The site on this bacterial DUF1801 domain-containing protein posed a mixed chemical problem. Aromatic rings and methionines lay among lysines and exposed backbone groups, so an antibody Fv had to cover greasy surface while finding partners for the polar atoms beside it.

Target sequence: MDAFMMGLTEKEEAIISRLANSALDLSRDIREDVKWNALCYFKGDCAFVGIMPYKKYISVIFDRGVELDDTDNVLEGKGHTMRHIKIRCLEDLKEKNIGSYIAQSYELKEID

Starting Fv: VH: QVQLVQSGAEVKKPGSSVKVSCKTSGGTFSRYDTNWVRQAPGQGPEWMGRVLAGMGFTNYAQKFQGRITITADKSTSTAYMELSSLTSEDTAIYYCARGGDGSFVLAFDYWGQGTLVTVSS VL: QSVLTQPPSASGTPGQRVTISCSGSSSNIGDNDVNWYQHLPGTAPKLLMSSDDKRASGVPARFSGSKSGTSASLAISGLRSEDEADYYCASWDSSSDDLVFGGGTKLTVL

Computed backbone of the complex, before any changes:
């Protein structure tokens, strides 16, 4: 976790902190872990969102992205089920309604 | 020392599938994505896609959509790439590769030895 | 055709300086880091440069990289016979979500 955060610019840290809060606020039982150079949030053993920084944007990744309701037309990607949303600035978080997609992805995952 | 070891060479017929393995040793498999790159004779390398092992998230290059499946088995520290509907144009050396620690840049400093896949009738 | 454009060949004599160009677009080289690979026949590619101008571990200082706009360049000074290899540039492309490579440059040391 600390090594992941130390590698970020101030702009990236601000965006990622907001995304992290959007994920963590969904439940008290959410687990955070750094895997594959990405920050990941888990419902039980299932990751429901991954956060991967690129040079000019942050990719918010949904493994079952095709099942999300994309009313804002912001999902991108060519994978079988995986989709992502690109966040380039803080304003994108609201403009692309990222919290809705994170919440939908969380609800797709089943816990016993 | 980090090492990526791939499965051996294969000879395949057109229309069949191939599955290549890539085992990581000497380092933490689950901390890194595994990428697949191929190079056909006389051509430049082509990135085929990647898997983020712990999450199971994948990215596939547009060229291979619908024919490629990349998976990971954390218990054996092994990634797999399966390519279906093979043609002679798929004859190439297939490499697995990964980036360095803490990097989000797709710069591959560790590579497997390569797996030659030959597609012929 | 490769997304990034490189000259198919380059040559020089020992001791000379040679440069290899790599041309792309705003969605790849313009927005993203350029990496360079050295490829010796019979071996896996070797990371030579990352982040446009950062040498990978163990790479001699006579290798250098640069980027301007949508183009990048690899320079090799003090050319040696062991530098004879294929050289590839690579960059993420944020519009296609692909890692893209150049077609390669075969460097001959005369």
């Amino acid at each position: 976790m600390d090594a992941f955060m130390m590698g970020l610019t101030e702009k990236e840290e601000a965006i990622i902190s907001r995304l992290a809060n959007s994920a963590l606020d969904l439940s008290r039982d959410i687990r955070e872990d750094v895997k594959w150079n990405a920050l990941c949030y888990f419902k039980g053993d299932c990751a429901f969102v991954g956060i991967m920084p690129y040079k000019k944007y942050i990719s918010v990744i949904f493994d079952r992205g095709v099942e999300l309701d994309d009313t804002d037309n912001v999902l991108e990607g060519k994978g079988h089920t995986m989709r992502h949303i690109k966040i380039r600035c803080l304003e994108d978080l609201k403009e692309k309604n990222i919290g809705s997609y994170i919440a939908q992805s969380y609800e797709l995952k089943e816990i016993d | 020392q980090v090492q990526l070891v791939q499965s051996g060479a294969e000879v395949k017929k057109p229309g069949s599938s191939v599955k290549v393995s890539c085992k990581t040793s000497g380092g933490t498999f689950s901390r890194y994505d595994t990428n697949w790159v191929r190079q056909a004779p006389g051509q430049g390398p082509e990135w085929m896609g990647r898997v983020l092992a712990g999450m199971g998230f994948t990215n596939y290059a547009q060229k291979f959509q619908g024919r490629i499946t990349i998976t990971a088995d954390k218990s054996t520290s092994t990634a797999y790439m399966e390519l279906s509907s093979l043609t002679s144009e798929d004859t190439a050396i297939y490499y697995c590769a990964r980036g360095g620690d803490g990097s989000f840049v797709l710069a591959f400093d560790y590579w497997g030895q390569g797996t030659l896949v030959t597609v012929s009738s | 055709q490769s997304v990034l454009t490189q000259p198919p060949s380059a040559s020089g004599t020992p001791g000379q300086r040679v440069t290899i160009s790599c041309s792309g677009s705003s969605s790849n080289i313009g927005d993203n880091d350029v990496n360079w690979y050295q490829h010796l026949p019979g071996t896996a590619p070797k990371l030579l440069m990352s982040s446009d101008d950062k040498r990978a571990s163990g790479v001699p200082a006579r290798f250098s990289g640069s980027k301007s706009g949508t183009s990048a360049s690899l320079a090799i000074s003090g050319l040696r016979s062991e530098d004879e290899a294929d050289y590839y540039c690579a960059s993420w492309d944020s519009s296609s979500d692909d890692l893209v490579f150049g077609g390669g440059t075969k460097l001959t040391v005369l």

Numbering runs sequentially along each chain, without an antibody scheme. Binder residues are marked heavy or light, and all others belong to the target. Structures and binding changes alike came from a model's predictions for each variant, and none was measured.

At the start, heavy CDR-H1 hydrogen-bonded to Trp36 and Asn37, while CDR-H2 covered a largely hydrophobic patch including Trp36, Met52, Ile61 and Met82. The light chain met Tyr54 and Tyr57 and formed salt bridges with Lys55 and Lys86. Each mutant was compared with the baseline, the best design up to that point.

Heavy Leu52Gly with light Asn32Gln was predicted to boost binding. The leucine in CDR-H2 had rested against Trp36, whereas glycine made no lasting contact. In CDR-L1, the asparagine had only grazed Lys55, but glutamine, one methylene longer, packed against it and hydrogen-bonded to its backbone. Salt bridges also appeared from light Asp31 to Arg88 and light Asp98 to Lys78. Either replacement could have been responsible, and both entered the baseline.

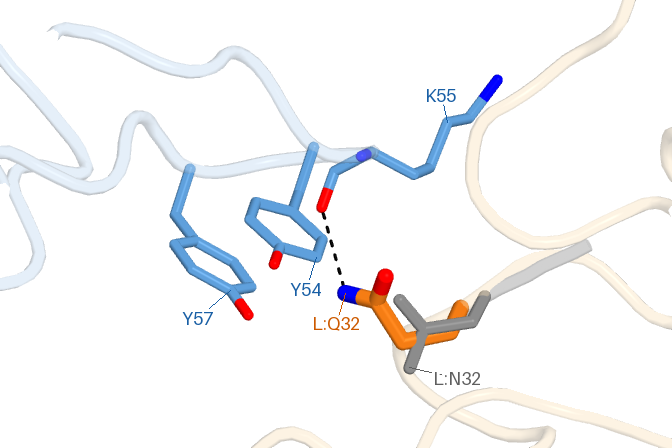
Light Asn32Gln beside Tyr54, Lys55 and Tyr57, with the old side chain gray, the new one orange and the target's residues blue. These views use one predicted model apiece and draw its polar contacts as dashes; some don't hold up in repeat predictions, and the text doesn't count them.

Heavy Arg31Lys left the modelled interface about as good as before. Lysine lay against Trp36 as arginine had, kept the positive charge and made a main-chain hydrogen bond with that residue. This conservative exchange was not retained.

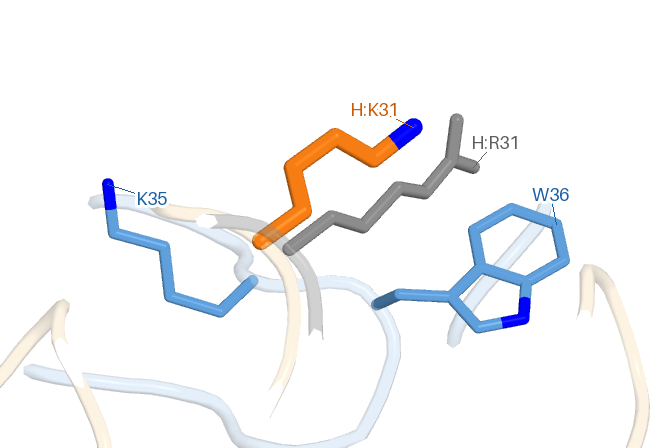
Heavy Arg31Lys near Lys35 and Trp36.

With heavy Tyr32Arg, the modelled interface deteriorated sharply. The tyrosine in CDR-H1 had packed against Trp36, and the mutant could not be placed reliably on the target. A flexible cation may have been a poor substitute for the ring, but there were no trustworthy new contacts to confirm this.

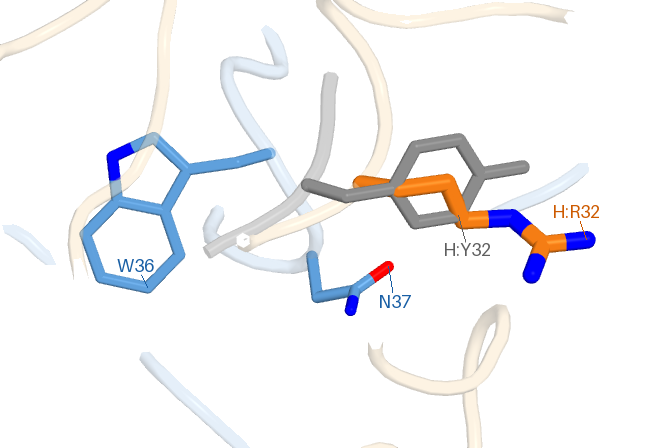
Heavy Tyr32Arg with Trp36 and Asn37.

Heavy Gly54Lys was computed to be strongly unfavorable, and it gave no dependable pose. The glycine had just brushed Lys35. Lysine might have brought bulk and like charge too close to that residue, or strained a CDR-H2 turn that needed glycine's flexibility.

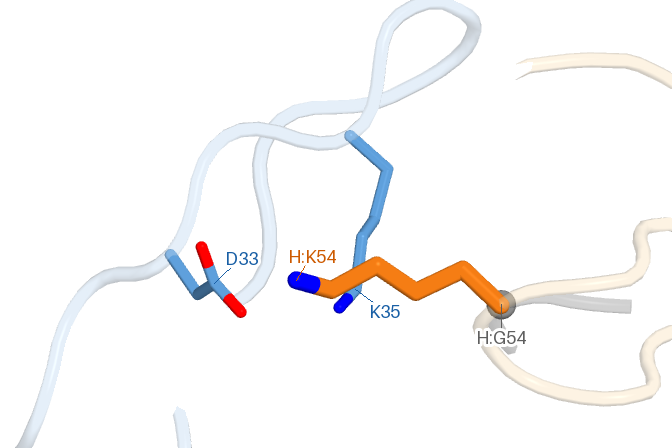
Heavy Gly54Lys near the target's Asp33 and Lys35, with the mutant laid onto the earlier design's pose.

The heavy Met55Ser mutant was less likely to bind, by the model. Methionine had reached from CDR-H2 to Cys40, Ala47 and Gly50, while the short, polar serine only skimmed Trp36 and Ala47. Heavy Phe57 picked up contacts with those residues, apparently without making up for the lost packing, and the salt bridge to Lys78 disappeared.

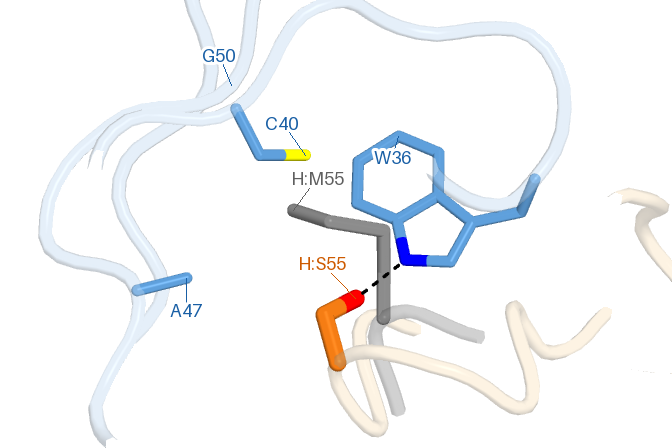
Heavy Met55Ser among Trp36, Cys40, Ala47 and Gly50.

Heavy Phe57Val was predicted to diminish binding greatly. The CDR-H2 ring had lain across Ile61, Asp63 and Met82. With valine the model settled on no convincing arrangement, leaving the cause uncertain, and the baseline kept phenylalanine.

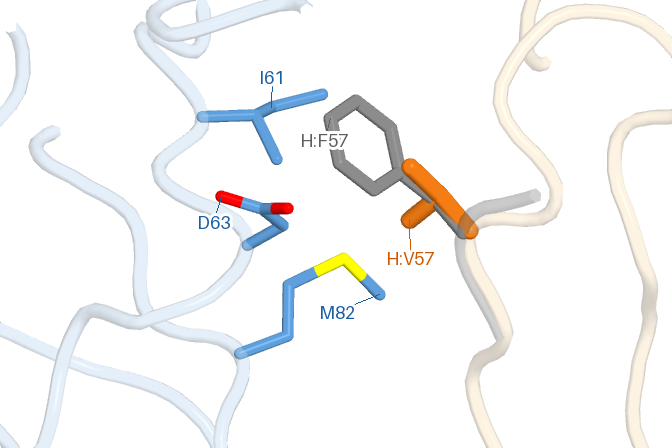
Heavy Phe57Val facing Ile61, Asp63 and Met82, with the mutant laid onto the earlier design's pose.

Heavy Asp33Leu together with light Asp98Tyr was computed to be highly favorable. The CDR-H1 aspartate had packed only against Asn37. Leucine touched Trp36, Asn37 and Met52, and its backbone hydrogen-bonded to Asn37. Nearby, heavy Ser30 gained a hydrogen bond to Lys35, and heavy Ala53 one to Trp36. The CDR-L3 tyrosine gave up the salt bridge to Lys78 and found no stable partner. Exchanging a carboxylate for hydrocarbon beside tryptophan and methionine was a plausible source of the gain, although neither replacement was tested alone. Both were carried forward.

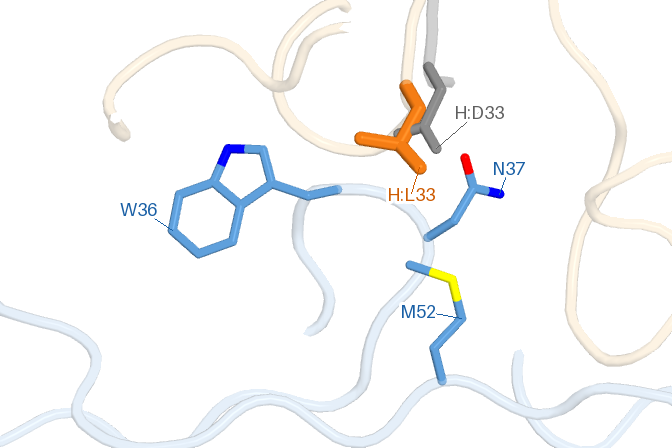
Heavy Asp33Leu against Trp36, Asn37 and Met52.

Heavy Arg31Leu was predicted to be harmless, though no better, and was not adopted. Arginine's packing against Val34 was lost, as was the bond from heavy Ser30 to Lys35, but the main-chain hydrogen bonds to Trp36 and Asn37 survived. Since lysine had also been tolerated, this position seemed to work chiefly through its backbone.

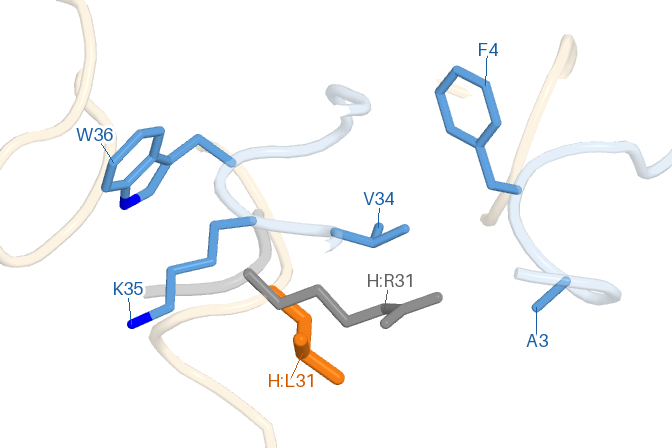
Heavy Arg31Leu with Ala3, Phe4, Val34, Lys35 and Trp36.

Combining heavy Phe57Tyr with light Gln32Asn made the modelled interface deteriorate markedly. Tyrosine still met Ile61 and Met82 but no longer Met52, and the return to asparagine forfeited the packing and hydrogen bond at Lys55. In CDR-H3, heavy Ser103 and Phe104 also let go of Met6 and Gly7. The added hydroxyl and the shortened amide could not be judged separately.

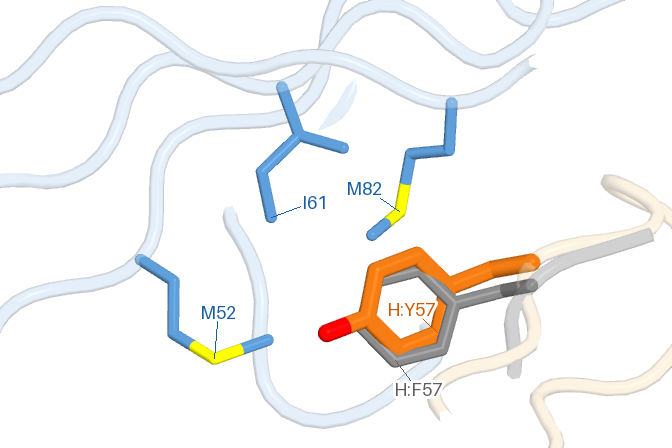
Heavy Phe57Tyr beside Met52, Ile61 and Met82.

Heavy Gly52Asp was predicted to be very harmful. Aspartate pressed against Trp36, which glycine had scarcely reached, while heavy Ala53 lost its hydrogen bond to Trp36, heavy Ser30 its bond to Lys35, and heavy Tyr32 its contact with Asn37. A carboxylate crowded against the indole probably cost desolvation energy and disturbed its neighbors.

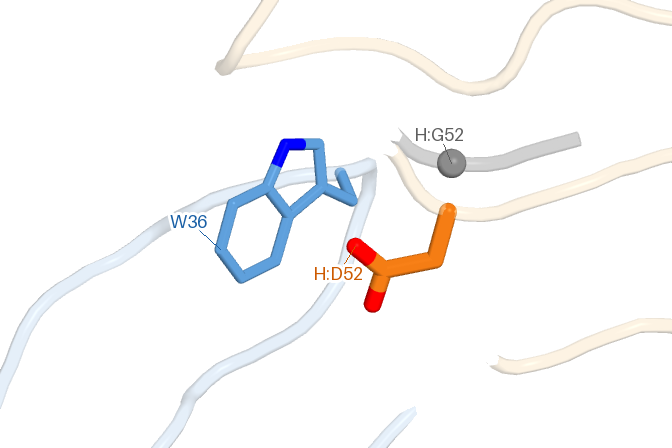
Heavy Gly52Asp next to Trp36.

The mutant carrying heavy Gly52Glu and heavy Phe57Leu was far less likely to bind, by the model. Glutamate went from glycine's glancing contact to packing and hydrogen bonding with Trp36. Leucine kept the ring's contacts with Ile61 and Met82 but traded Met52 for Trp36. Meanwhile, heavy Ser30 lost Lys35, and heavy Ser103 lost Met6 and Gly7. The result fitted an intolerance of acid at heavy position 52, though the leucine may have contributed.

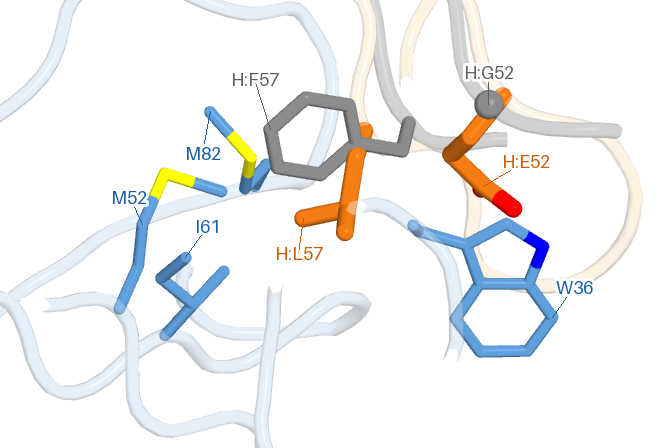
Heavy Gly52Glu and Phe57Leu with Trp36, Met52, Ile61 and Met82.

The modelled interface improved with heavy Val105Lys. Valine in CDR-H3 had touched only Asn37, whereas lysine extended along Asn37, Met52 and Tyr54 and hydrogen-bonded to the backbone of Pro53. Its methylenes presumably served as a hydrophobic arm that delivered the amine to a carbonyl oxygen. Although heavy Met55 slipped off Ala47, this mutant became the baseline.

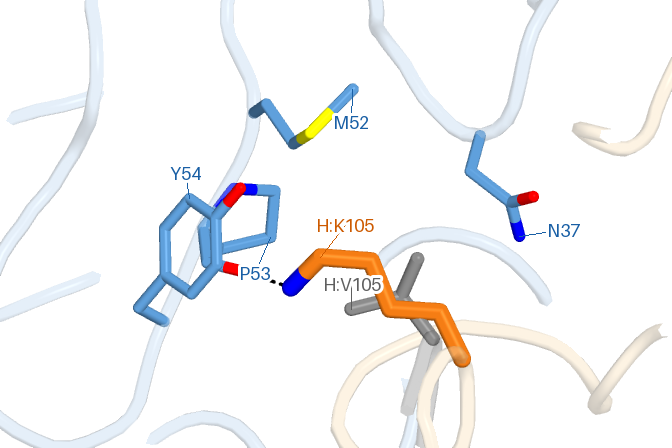
Heavy Val105Lys alongside Asn37, Met52, Pro53 and Tyr54.

Heavy Tyr32Gly with light Asp31Asn was computed to be very unfavorable. Glycine removed the ring that had packed against Asn37, and the neutral asparagine lost the salt bridge to Arg88, merely brushing Lys55 and Lys56. Contacts with Ala3, Met6 and Val34 fell away too. The earlier arginine result pointed toward the missing tyrosine, but the lost charge could also have mattered.

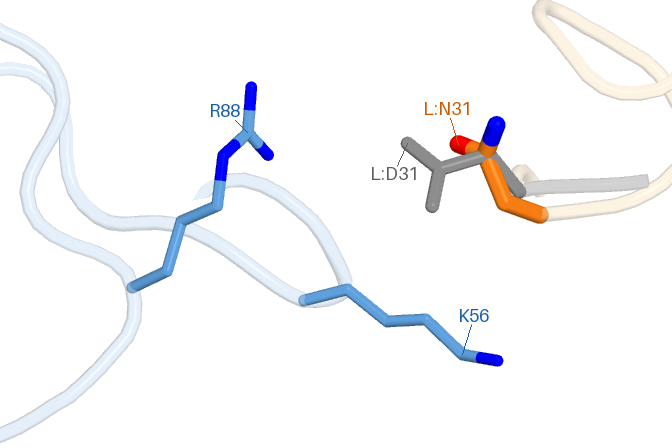
Light Asp31Asn near Lys56 and Arg88.

Heavy Asp101Ser plus light Ser94His was predicted to diminish binding. Serine in CDR-H3 still touched Ala3, and histidine in CDR-L3 preserved both the packing on Tyr57 and the backbone hydrogen bond to Lys86. Heavy Ser103 lost contact with Gly7, but the contacts otherwise did little to explain the decline, and the pair was dropped.

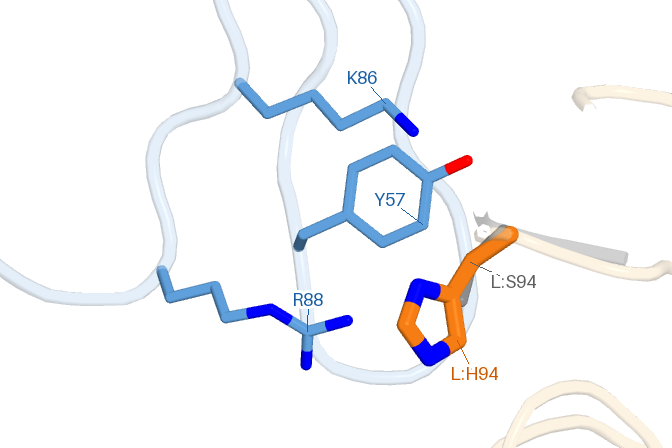
Light Ser94His with Tyr57, Lys86 and Arg88.

Heavy Phe57Gly with light Ser96Gly was computed to be roughly neutral. The ring's packing against Met52, Ile61 and Met82 dwindled to a faint touch on Met82, while light position 96 had no persistent contact before or after. Heavy Met55, however, gained Cys40, Ala47 and Phe48. Perhaps glycine let the loop resettle in a way that valine, leucine and tyrosine had not. The baseline stayed unchanged, but the ring was evidently dispensable in this setting.

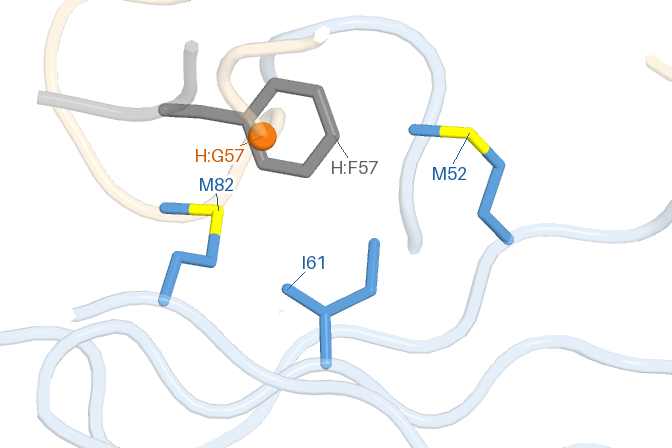
Heavy Phe57Gly opposite Met52, Ile61 and Met82.

Heavy Ala53Asp and light Ser94Asp together made little difference to predicted binding. The heavy aspartate packed against and hydrogen-bonded to Trp36, where alanine had bonded through its backbone. The light aspartate kept serine's contacts and added salt bridges to Lys86 and Arg88. But light Asp31 lost Arg88 and heavy Leu33 lost Met52, so gains and losses may have cancelled, and neither replacement was kept.

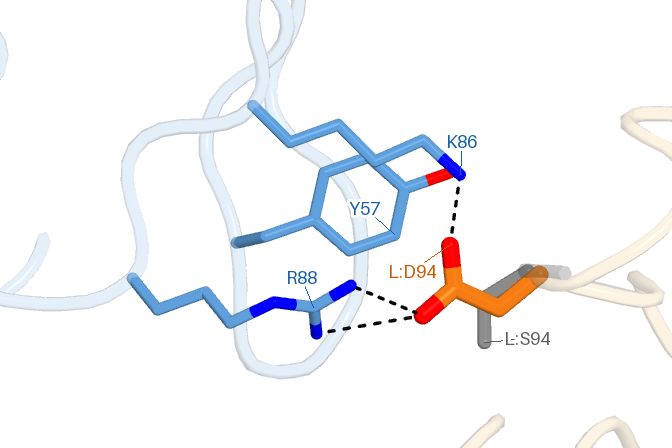
Light Ser94Asp beside Tyr57, Lys86 and Arg88.

The best design overall carried heavy Asp33Leu, Leu52Gly and Val105Lys with light Asn32Gln and Asp98Tyr. Its interface was modelled with confidence, and by the model it was far more likely to bind than the starting Fv.

Best design: VH: QVQLVQSGAEVKKPGSSVKVSCKTSGGTFSRYLTNWVRQAPGQGPEWMGRVGAGMGFTNYAQKFQGRITITADKSTSTAYMELSSLTSEDTAIYYCARGGDGSFKLAFDYWGQGTLVTVSS VL: QSVLTQPPSASGTPGQRVTISCSGSSSNIGDQDVNWYQHLPGTAPKLLMSSDDKRASGVPARFSGSKSGTSASLAISGLRSEDEADYYCASWDSSSDYLVFGGGTKLTVL

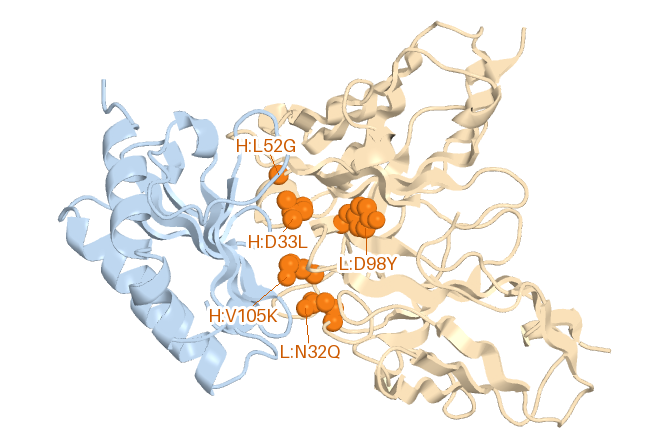
The whole final complex, with the target pale blue, the binder pale orange and the side chains that differ from the start as orange spheres.

The predictions favored a binder that held Trp36 and Asn37 through CDR-H1 backbone hydrogen bonds, with tyrosine at heavy 32, leucine at heavy 33 and some freedom at heavy 31. In CDR-H2 they favored glycine at heavy 52 and 54 and methionine at heavy 55. Phenylalanine suited heavy 57, where the only alternative tolerated was glycine, tested alongside another replacement. Long side chains able to pack and then hydrogen-bond to target backbone featured at heavy 105, as lysine, and light 32, as glutamine. Light Trp92 met Tyr54 and Tyr57, while aspartates at light 31, 33 and 97 paired with Arg88, Lys55 and Lys86.

The predictions argued against acids at heavy 52, lysine at heavy 54, a short polar residue at heavy 55 and removal of the ring at heavy 32. Extra salt bridges brought no assured gain, and the favored designs combined snug nonpolar packing around Trp36 and Met52 with hydrogen bonds to the target's backbone.